Scientist: The target is a DUF2274 domain-containing protein from Alphaproteobacteria, and the binder is a nanobody, each numbered sequentially along its chain.

Target: MAKLKLGPLEDDKPVKISVELPAALHRDLIAYAEILGRESGQAVEPAKLIAPMIERFMATDRGFAKMRHAARSRSQPAGSAPPRGE

Starting design: DVQLVESGGGLVQAGGSLRLSCAASGFLFFLHYMYWGRQAPGKGREWVSGISYFGARIAYASSVKGRFTISRDNAKNTLYLQMNNLKPEDTALYYCVKRDWIDSGGGGGGSYEFYWGQGTQVTVSS

Modelled complex:
Amino acid sequence: MAKLKLGPLEDDKPVKISVELPAALHRDLIAYAEILGRESGQAVEPAKLIAPMIERFMATDRGFAKMRHAARSRSQPAGSAPPRGE
Amino acid sequence: DVQLVESGGGLVQAGGSLRLSCAASGFLFFLHYMYWGRQAPGKGREWVSGISYFGARIAYASSVKGRFTISRDNAKNTLYLQMNNLKPEDTALYYCVKRDWIDSGGGGGGSYEFYWGQGTQVTVSS
Repeated sequence: MAKLKLGPLEDDKPVKISVELPAALHRDLIAYAEILGRESGQAVEPAKLIAPMIERFMATDRGFAKMRHAARSRSQPAGSAPPRGE
Repeated sequence: DVQLVESGGGLVQAGGSLRLSCAASGFLFFLHYMYWGRQAPGKGREWVSGISYFGARIAYASSVKGRFTISRDNAKNTLYLQMNNLKPEDTALYYCVKRDWIDSGGGGGGSYEFYWGQGTQVTVSS
């Protein structure tokens, strides 16, 4: 059985970043992972929660969604464009 | 135990519609990108569509774009594929696919691995 190398959403490997979290927030992230682990029956690494949490926040942020949609809707119609600033 | 159970396949006339479902269990569904793949008779597997954790990113193979719609309901641990305007070339075994990130440890990063369900047959007659 051939394994597909990459899914249709990404060709690139994940990007690593380093951040400092307030200690209380880090403890809450660990606690969240422990609760999920107990409920699911699978150990949950706390760091694996970060990407879904970021996506969920952004997906539910109506202001961000409106700005992204407005930026994409500024695509120029065929035949004319005003000059862009910088 | 990870289980992906596809349903909703069947025989349909060209131009018709089907909705596939995938019931997921044994893992935290929202922590995973999910995909539909398919395999036509005598052909290799191909990707059909993919969806990120909460649907902020969605992609389609060019052959199905505009006709198929992927969605997920994280409260129900279910992945969907709405297939409209079906064509005979859409005939295939359709698979629900779970993406895993496998961290190799150390500084070398990791890789994506994919867990495929058993599939549901879609047959489109002309």

How does the binder sit?

Colleague: All the structures and outcomes here are computed, and none has been measured. The binder's CDR1 residues F30 and L31 rest against the target's helical L49 and P52, while CDR2 gathers hydrogen bonds around the target's E55. A target loop runs across the binder, with L4 against framework W47 and W116, L9 against Y33, and P14 against W101 in CDR3.

Scientist: The first trial has Y to H at position 53 and F to Y at position 54. Does that make it a weaker binder?

Colleague: No, predicted binding is about unchanged. Both CDR2 rings keep their contacts along the target's helix. H53 adds a hydrogen bond to the target's E55, while the binder's L31 loses touch with P52. The starting design remains the parent sequence, our best so far.

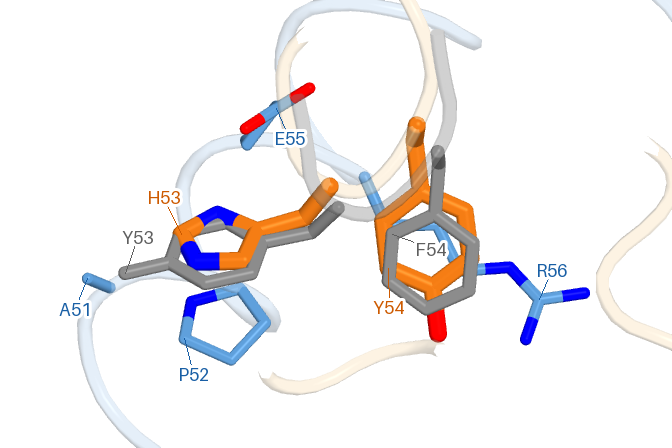
Y to H at position 53 and F to Y at position 54 beside target A51, P52, E55 and R56, with old side chains gray, new ones orange and target residues blue. Throughout, dashed lines are the polar contacts of just the one model drawn; a bond that most other predictions lack is treated as absent in the text.

Scientist: What do H to Y at position 32 and I to V at position 51 do to the interaction?

Colleague: They are predicted to tighten it, and both enter the parent sequence. In CDR1, H32 has no steady partner, whereas Y32 lies against the target's K48, whose long carbon chain can suit an aromatic ring. CDR2 position 51 only grazes the target's L9 either way. Y32 looks the likelier contributor, though this trial cannot separate them.

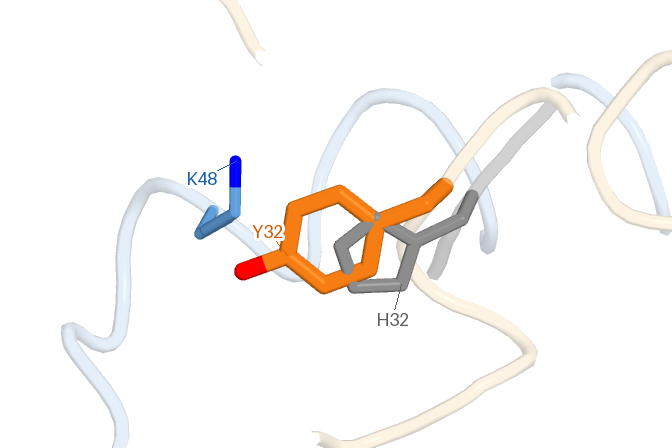
H to Y at position 32, with target K48.

Scientist: Does binding rise after F to L at position 27 and A to T at position 56?

Colleague: No, it stays flat in the prediction. CDR1 position 27 still just brushes the target's Q42. T56 adds a hydrogen bond to the target's E55 and reaches A59, but the binder's Y32 and Y112 lose their contacts with K48 and L6. Gains and losses may cancel.

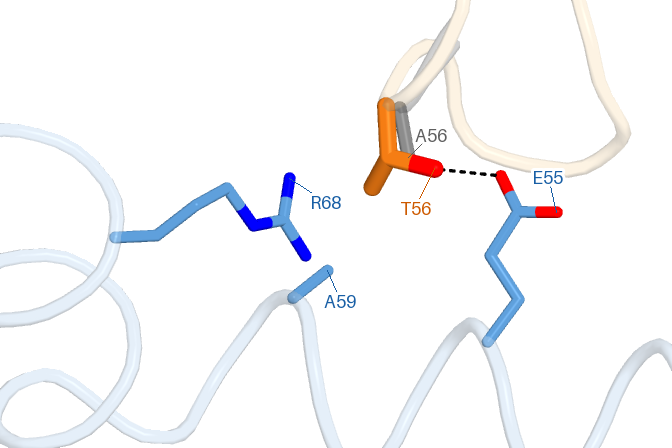
A to T at position 56, with target E55, A59 and R68.

Scientist: What happens if we go with S to E at position 111?

Colleague: Expected binding is roughly unchanged. Neither side chain at this CDR3 position holds a target contact, so the new charge has no evident partner. Neighboring Y112 slips off the target's L6 at no apparent cost.

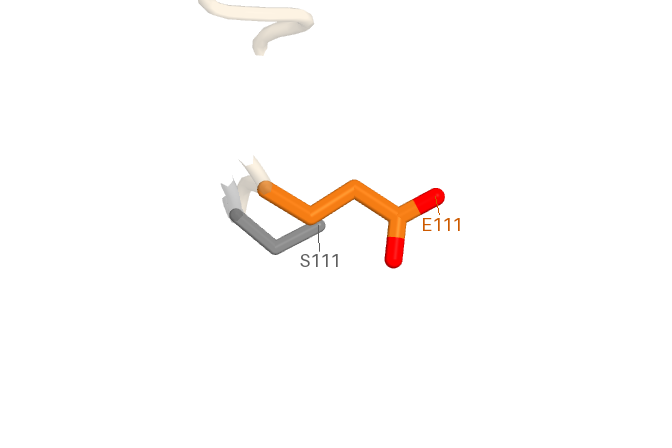
S to E at position 111, with no target residue close enough to draw.

Scientist: Does G to K at position 107 reduce affinity?

Colleague: No, predicted affinity seems steady. G107 in CDR3 only skims the target's K16, and the lysine replacing it makes no lasting contact, so little seems to be at stake.

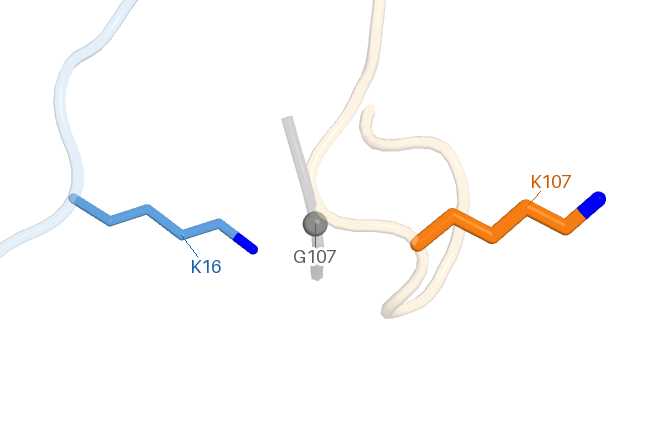
G to K at position 107, with target K16.

Scientist: Sum up the consequence of V to I at position 51 with S to E at position 111.

Colleague: Essentially unaltered binding, as modelled. I51 gives up a faint touch on the target's L9, and E111 only grazes its K3. Since restoring isoleucine appears harmless here, Y32 becomes the more plausible source of the earlier gain.

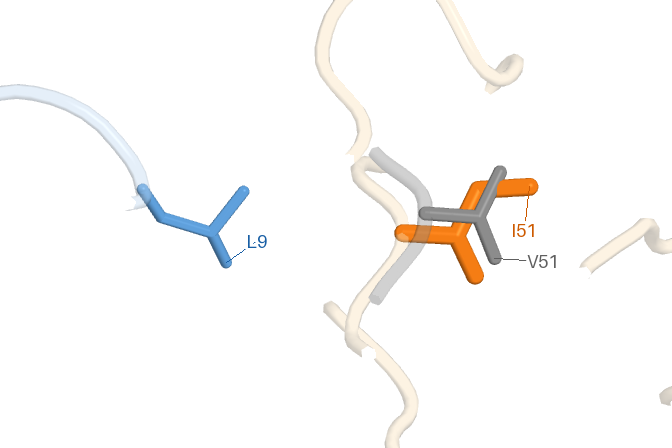
V to I at position 51, with target L9.

Scientist: Does R to G at position 99 make it a weaker binder?

Colleague: No, computed binding is about the same. Neither residue at this CDR3 position steadily touches the target. Elsewhere the binder's Y33 gains a hydrogen bond to the target's D12, while its L28, W47 and Y112 lose contacts. The parent sequence keeps R99.

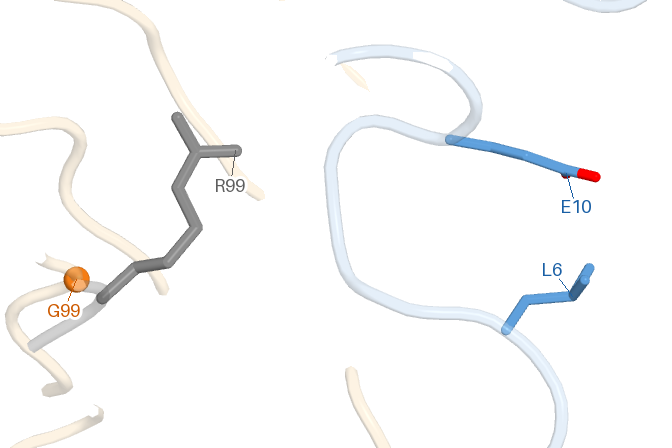
R to G at position 99, with target L6 and E10.

Scientist: What do L to P at position 31 and R to K at position 99 do to the interaction?

Colleague: They are predicted to loosen it. The binder's L31 nestles against the target's K48, L49 and P52, but proline only brushes K48 and P52. Position 99 still has no partner and has already tolerated glycine, so I suspect the proline, which has less reach and constrains the CDR1 backbone.

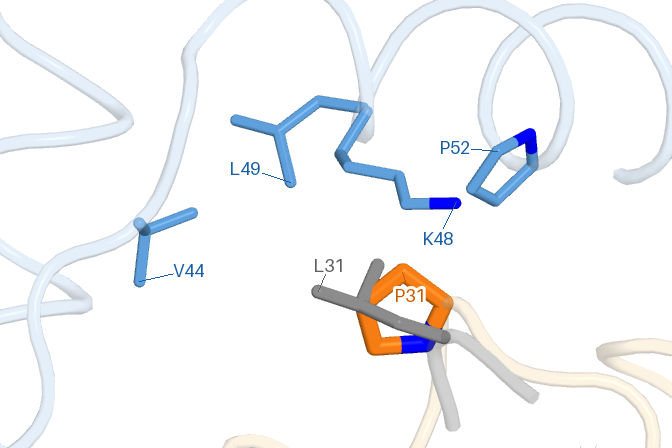
L to P at position 31, with target V44, K48, L49 and P52.

Scientist: Does binding rise after F to V at position 27?

Colleague: No, the prediction stays flat. Valine skims the target's Q42 as phenylalanine and leucine do, although the binder's L31 loses its contact with P52. This peripheral position seems not to need a ring.

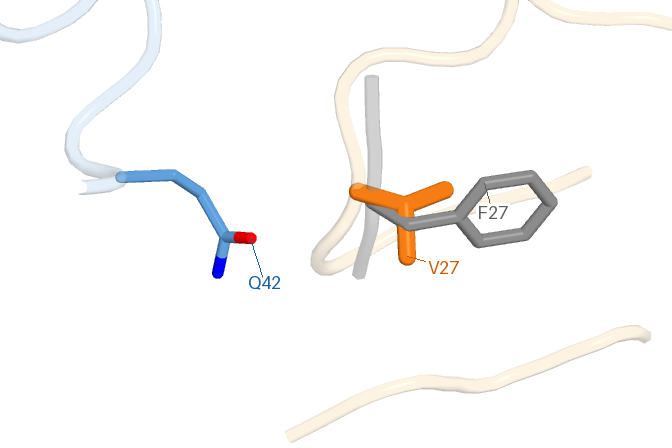
F to V at position 27, with target Q42.

Scientist: What happens if we go with W to I at position 101?

Colleague: Predicted binding improves greatly, and the replacement joins the parent sequence. Isoleucine keeps tryptophan's contact with the target's P14, and its backbone now hydrogen-bonds to the target's K48. The target's E10 gains a salt bridge from R99 and a hydrogen bond from Y35, while the binder's W47 moves its hydrogen bond from the backbone of K5 to that of L6. I infer that a smaller hydrophobic side chain lets CDR3 and the target's loop settle together.

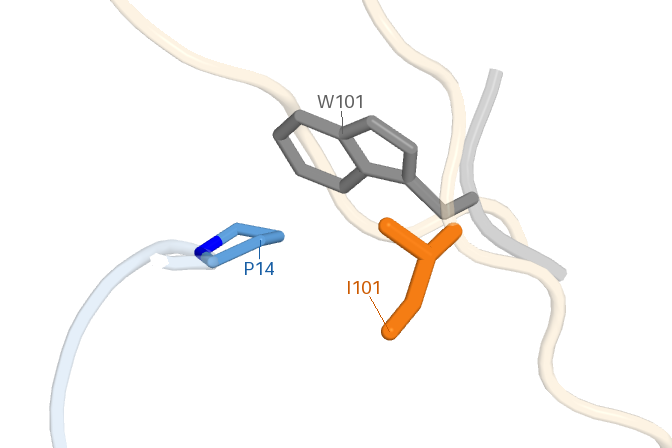
W to I at position 101, with target P14.

Scientist: Do Y to K at position 33 and S to T at position 111 reduce affinity?

Colleague: Yes, predicted affinity falls sharply. K33 trades tyrosine's contact with the target's L9 for a salt bridge to E10, while position 111 still only grazes P14. The binder shifts on the target, its Y35 leaving G7 and P8 and its A59 leaving P8. The new charge pair may be a poor substitute for a ring against leucine, though two residues change here.

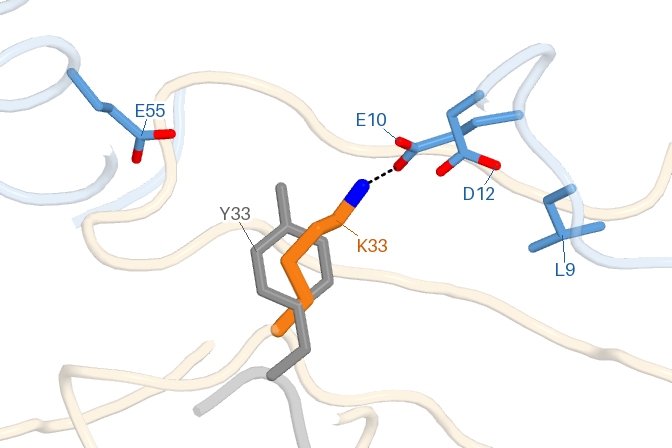
Y to K at position 33, with target L9, E10, D12 and E55.

Scientist: Sum up the consequence of Y to T at position 33.

Colleague: Reduced binding is predicted. Threonine makes no steady target contact, leaving L9 without this partner. The binder's L31 also loses the target's K48, and G108 loses its backbone hydrogen bond to K13. Both replacements at 33 fit the idea that L9 needs a broad hydrophobic face.

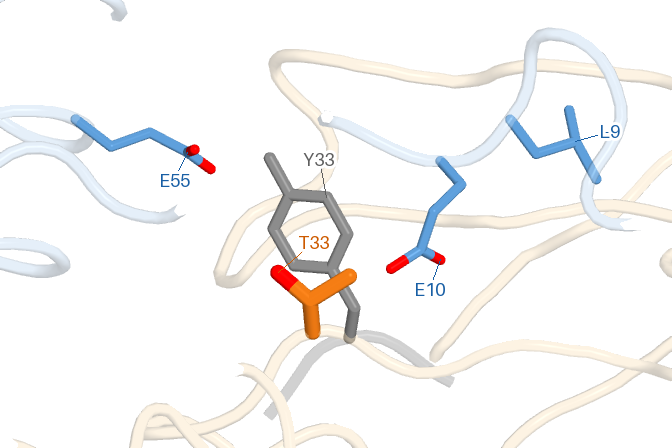
Y to T at position 33, with target L9, E10 and E55.

Scientist: Does Y to L at position 112 make it a weaker binder?

Colleague: Yes, it is predicted to be weaker. In the parent sequence, this CDR3 tyrosine lies among the target's L6, E10, K13 and P14 and hydrogen-bonds to the backbone of D12. Leucine keeps only P14, and the binder's Y35 and W47 lose their hydrogen bonds too. The ring and hydroxyl probably help hold the target's loop in place.

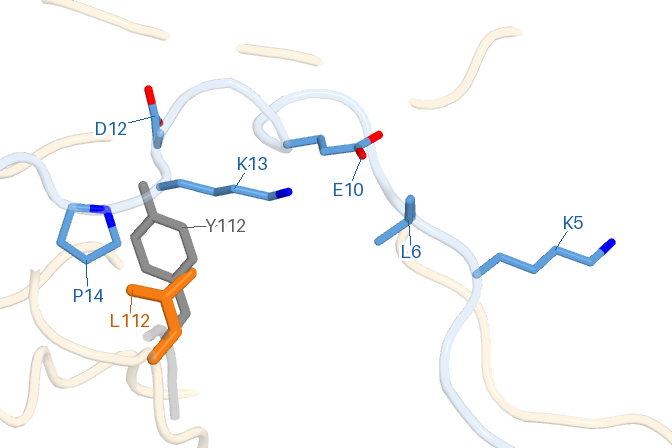
Y to L at position 112, with target K5, L6, E10, D12, K13 and P14.

Scientist: What do Y to T at position 35 and F to H at position 54 do to the interaction?

Colleague: They loosen it greatly in the prediction. Y35 in CDR1 supports the target's G7, P8 and L9 and hydrogen-bonds to E10, whereas threonine merely brushes L6. The binder shifts, and its W47 loses hold of L4 and L6. H54 keeps phenylalanine's contacts and adds a hydrogen bond to the target's R56, so losing Y35 is the likelier cause, though it isn't tested alone.

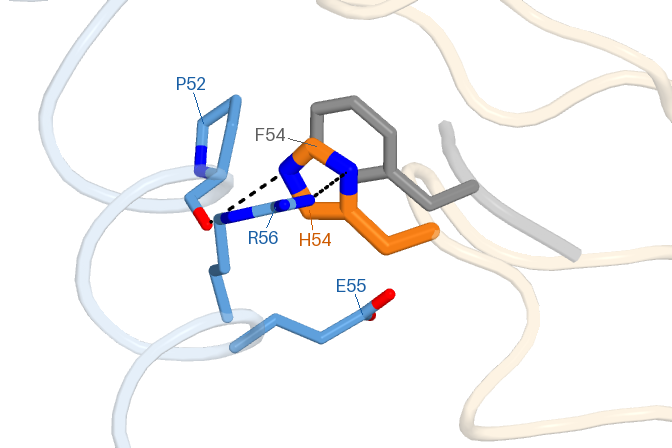
F to H at position 54, with target P52, E55 and R56.

Scientist: Does binding rise after I to E at position 101 and I to V at position 102?

Colleague: No, it is expected to fall. E101 forms a salt bridge with the target's K48 but gives up the P14 contact and the backbone hydrogen bond. The binder's Y35 and R99 also release E10. Position 102 has no steady partner either way, which suggests that compact hydrophobic contact at 101 matters more than a charge pair.

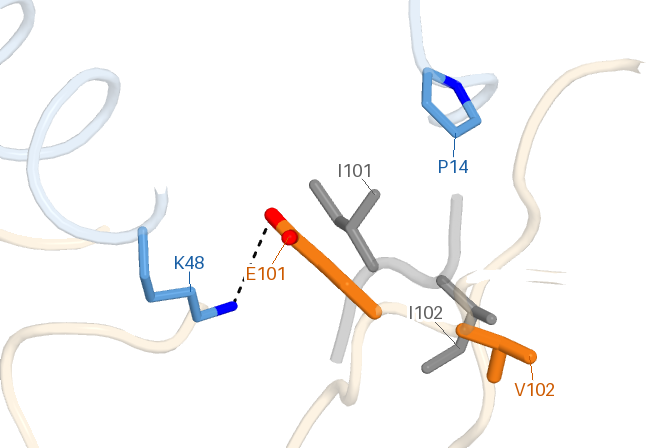
I to E at position 101 and I to V at position 102, with target P14 and K48.

Scientist: What happens if we go with V to I at position 51 and F to L at position 54?

Colleague: Modelled binding gets weaker. I51 loses its slight touch on the target's L9, a change tolerated earlier. L54 lies against the target's E55 and R56 but no longer covers P52. The binder's L31 loses K48 and P52, and Y35 loses its bond to E10. Phenylalanine, tyrosine and histidine all reach P52, so a flat ring may suit position 54 better.

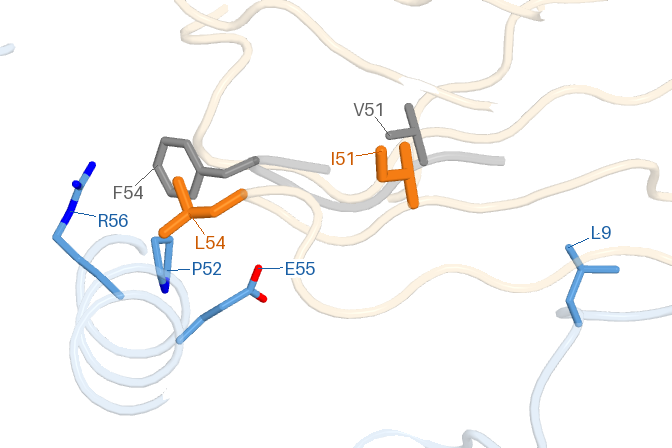
F to L at position 54 and V to I at position 51, with target L9, P52, E55 and R56.

Scientist: Do F to L at position 27 and S to Y at position 52 reduce affinity?

Colleague: Yes, computed affinity drops a long way. Position 27 still only skims the target's Q42. In CDR2, serine's hydrogen bond to the target's E55 gives way to a bulky ring pressed against it. The binder shifts, with L31 losing K48 and P52 and Y33 losing L9. Since L27 appears in an earlier neutral trial, crowding at 52 is the probable cause.

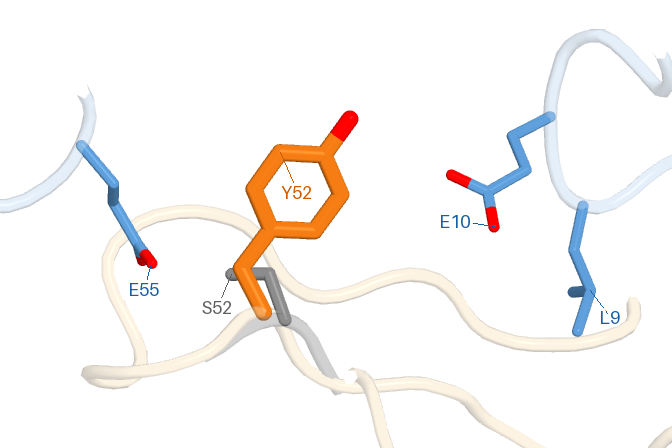
S to Y at position 52, with target L9, E10 and E55.

Scientist: Which design comes out best overall?

Colleague: The one carrying H to Y at position 32, I to V at position 51 and W to I at position 101. It is predicted to bind far better than the start, with moderate confidence in the modelled interface.

Final design: DVQLVESGGGLVQAGGSLRLSCAASGFLFFLYYMYWGRQAPGKGREWVSGVSYFGARIAYASSVKGRFTISRDNAKNTLYLQMNNLKPEDTALYYCVKRDIIDSGGGGGGSYEFYWGQGTQVTVSS

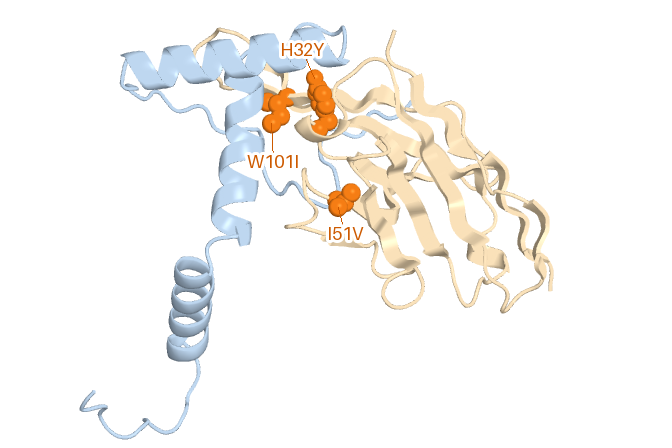
The whole final complex, with the target pale blue, the binder pale orange and the side chains that differ from the start as orange spheres.

Scientist: So what does this target want from a binder?

Colleague: Along the target's loop, the predictions favor tyrosines at binder positions 33, 35 and 112, a compact hydrophobic isoleucine at 101 against P14, and R99 placed to pair with E10. On the helical side, they favor leucine at 31, probably tyrosine at 32, a small hydrogen-bonding serine at 52 beside E55, and rings at 53 and 54 over P52. Positions 27, 107 and 111 appear tolerant.

They argue against shrinking the tyrosines that hold the loop, and probably against proline at 31 or bulk at 52. Avoid trading hydrophobic contact for charge at 33 or 101, since both designs that gain a salt bridge that way are predicted to bind more weakly.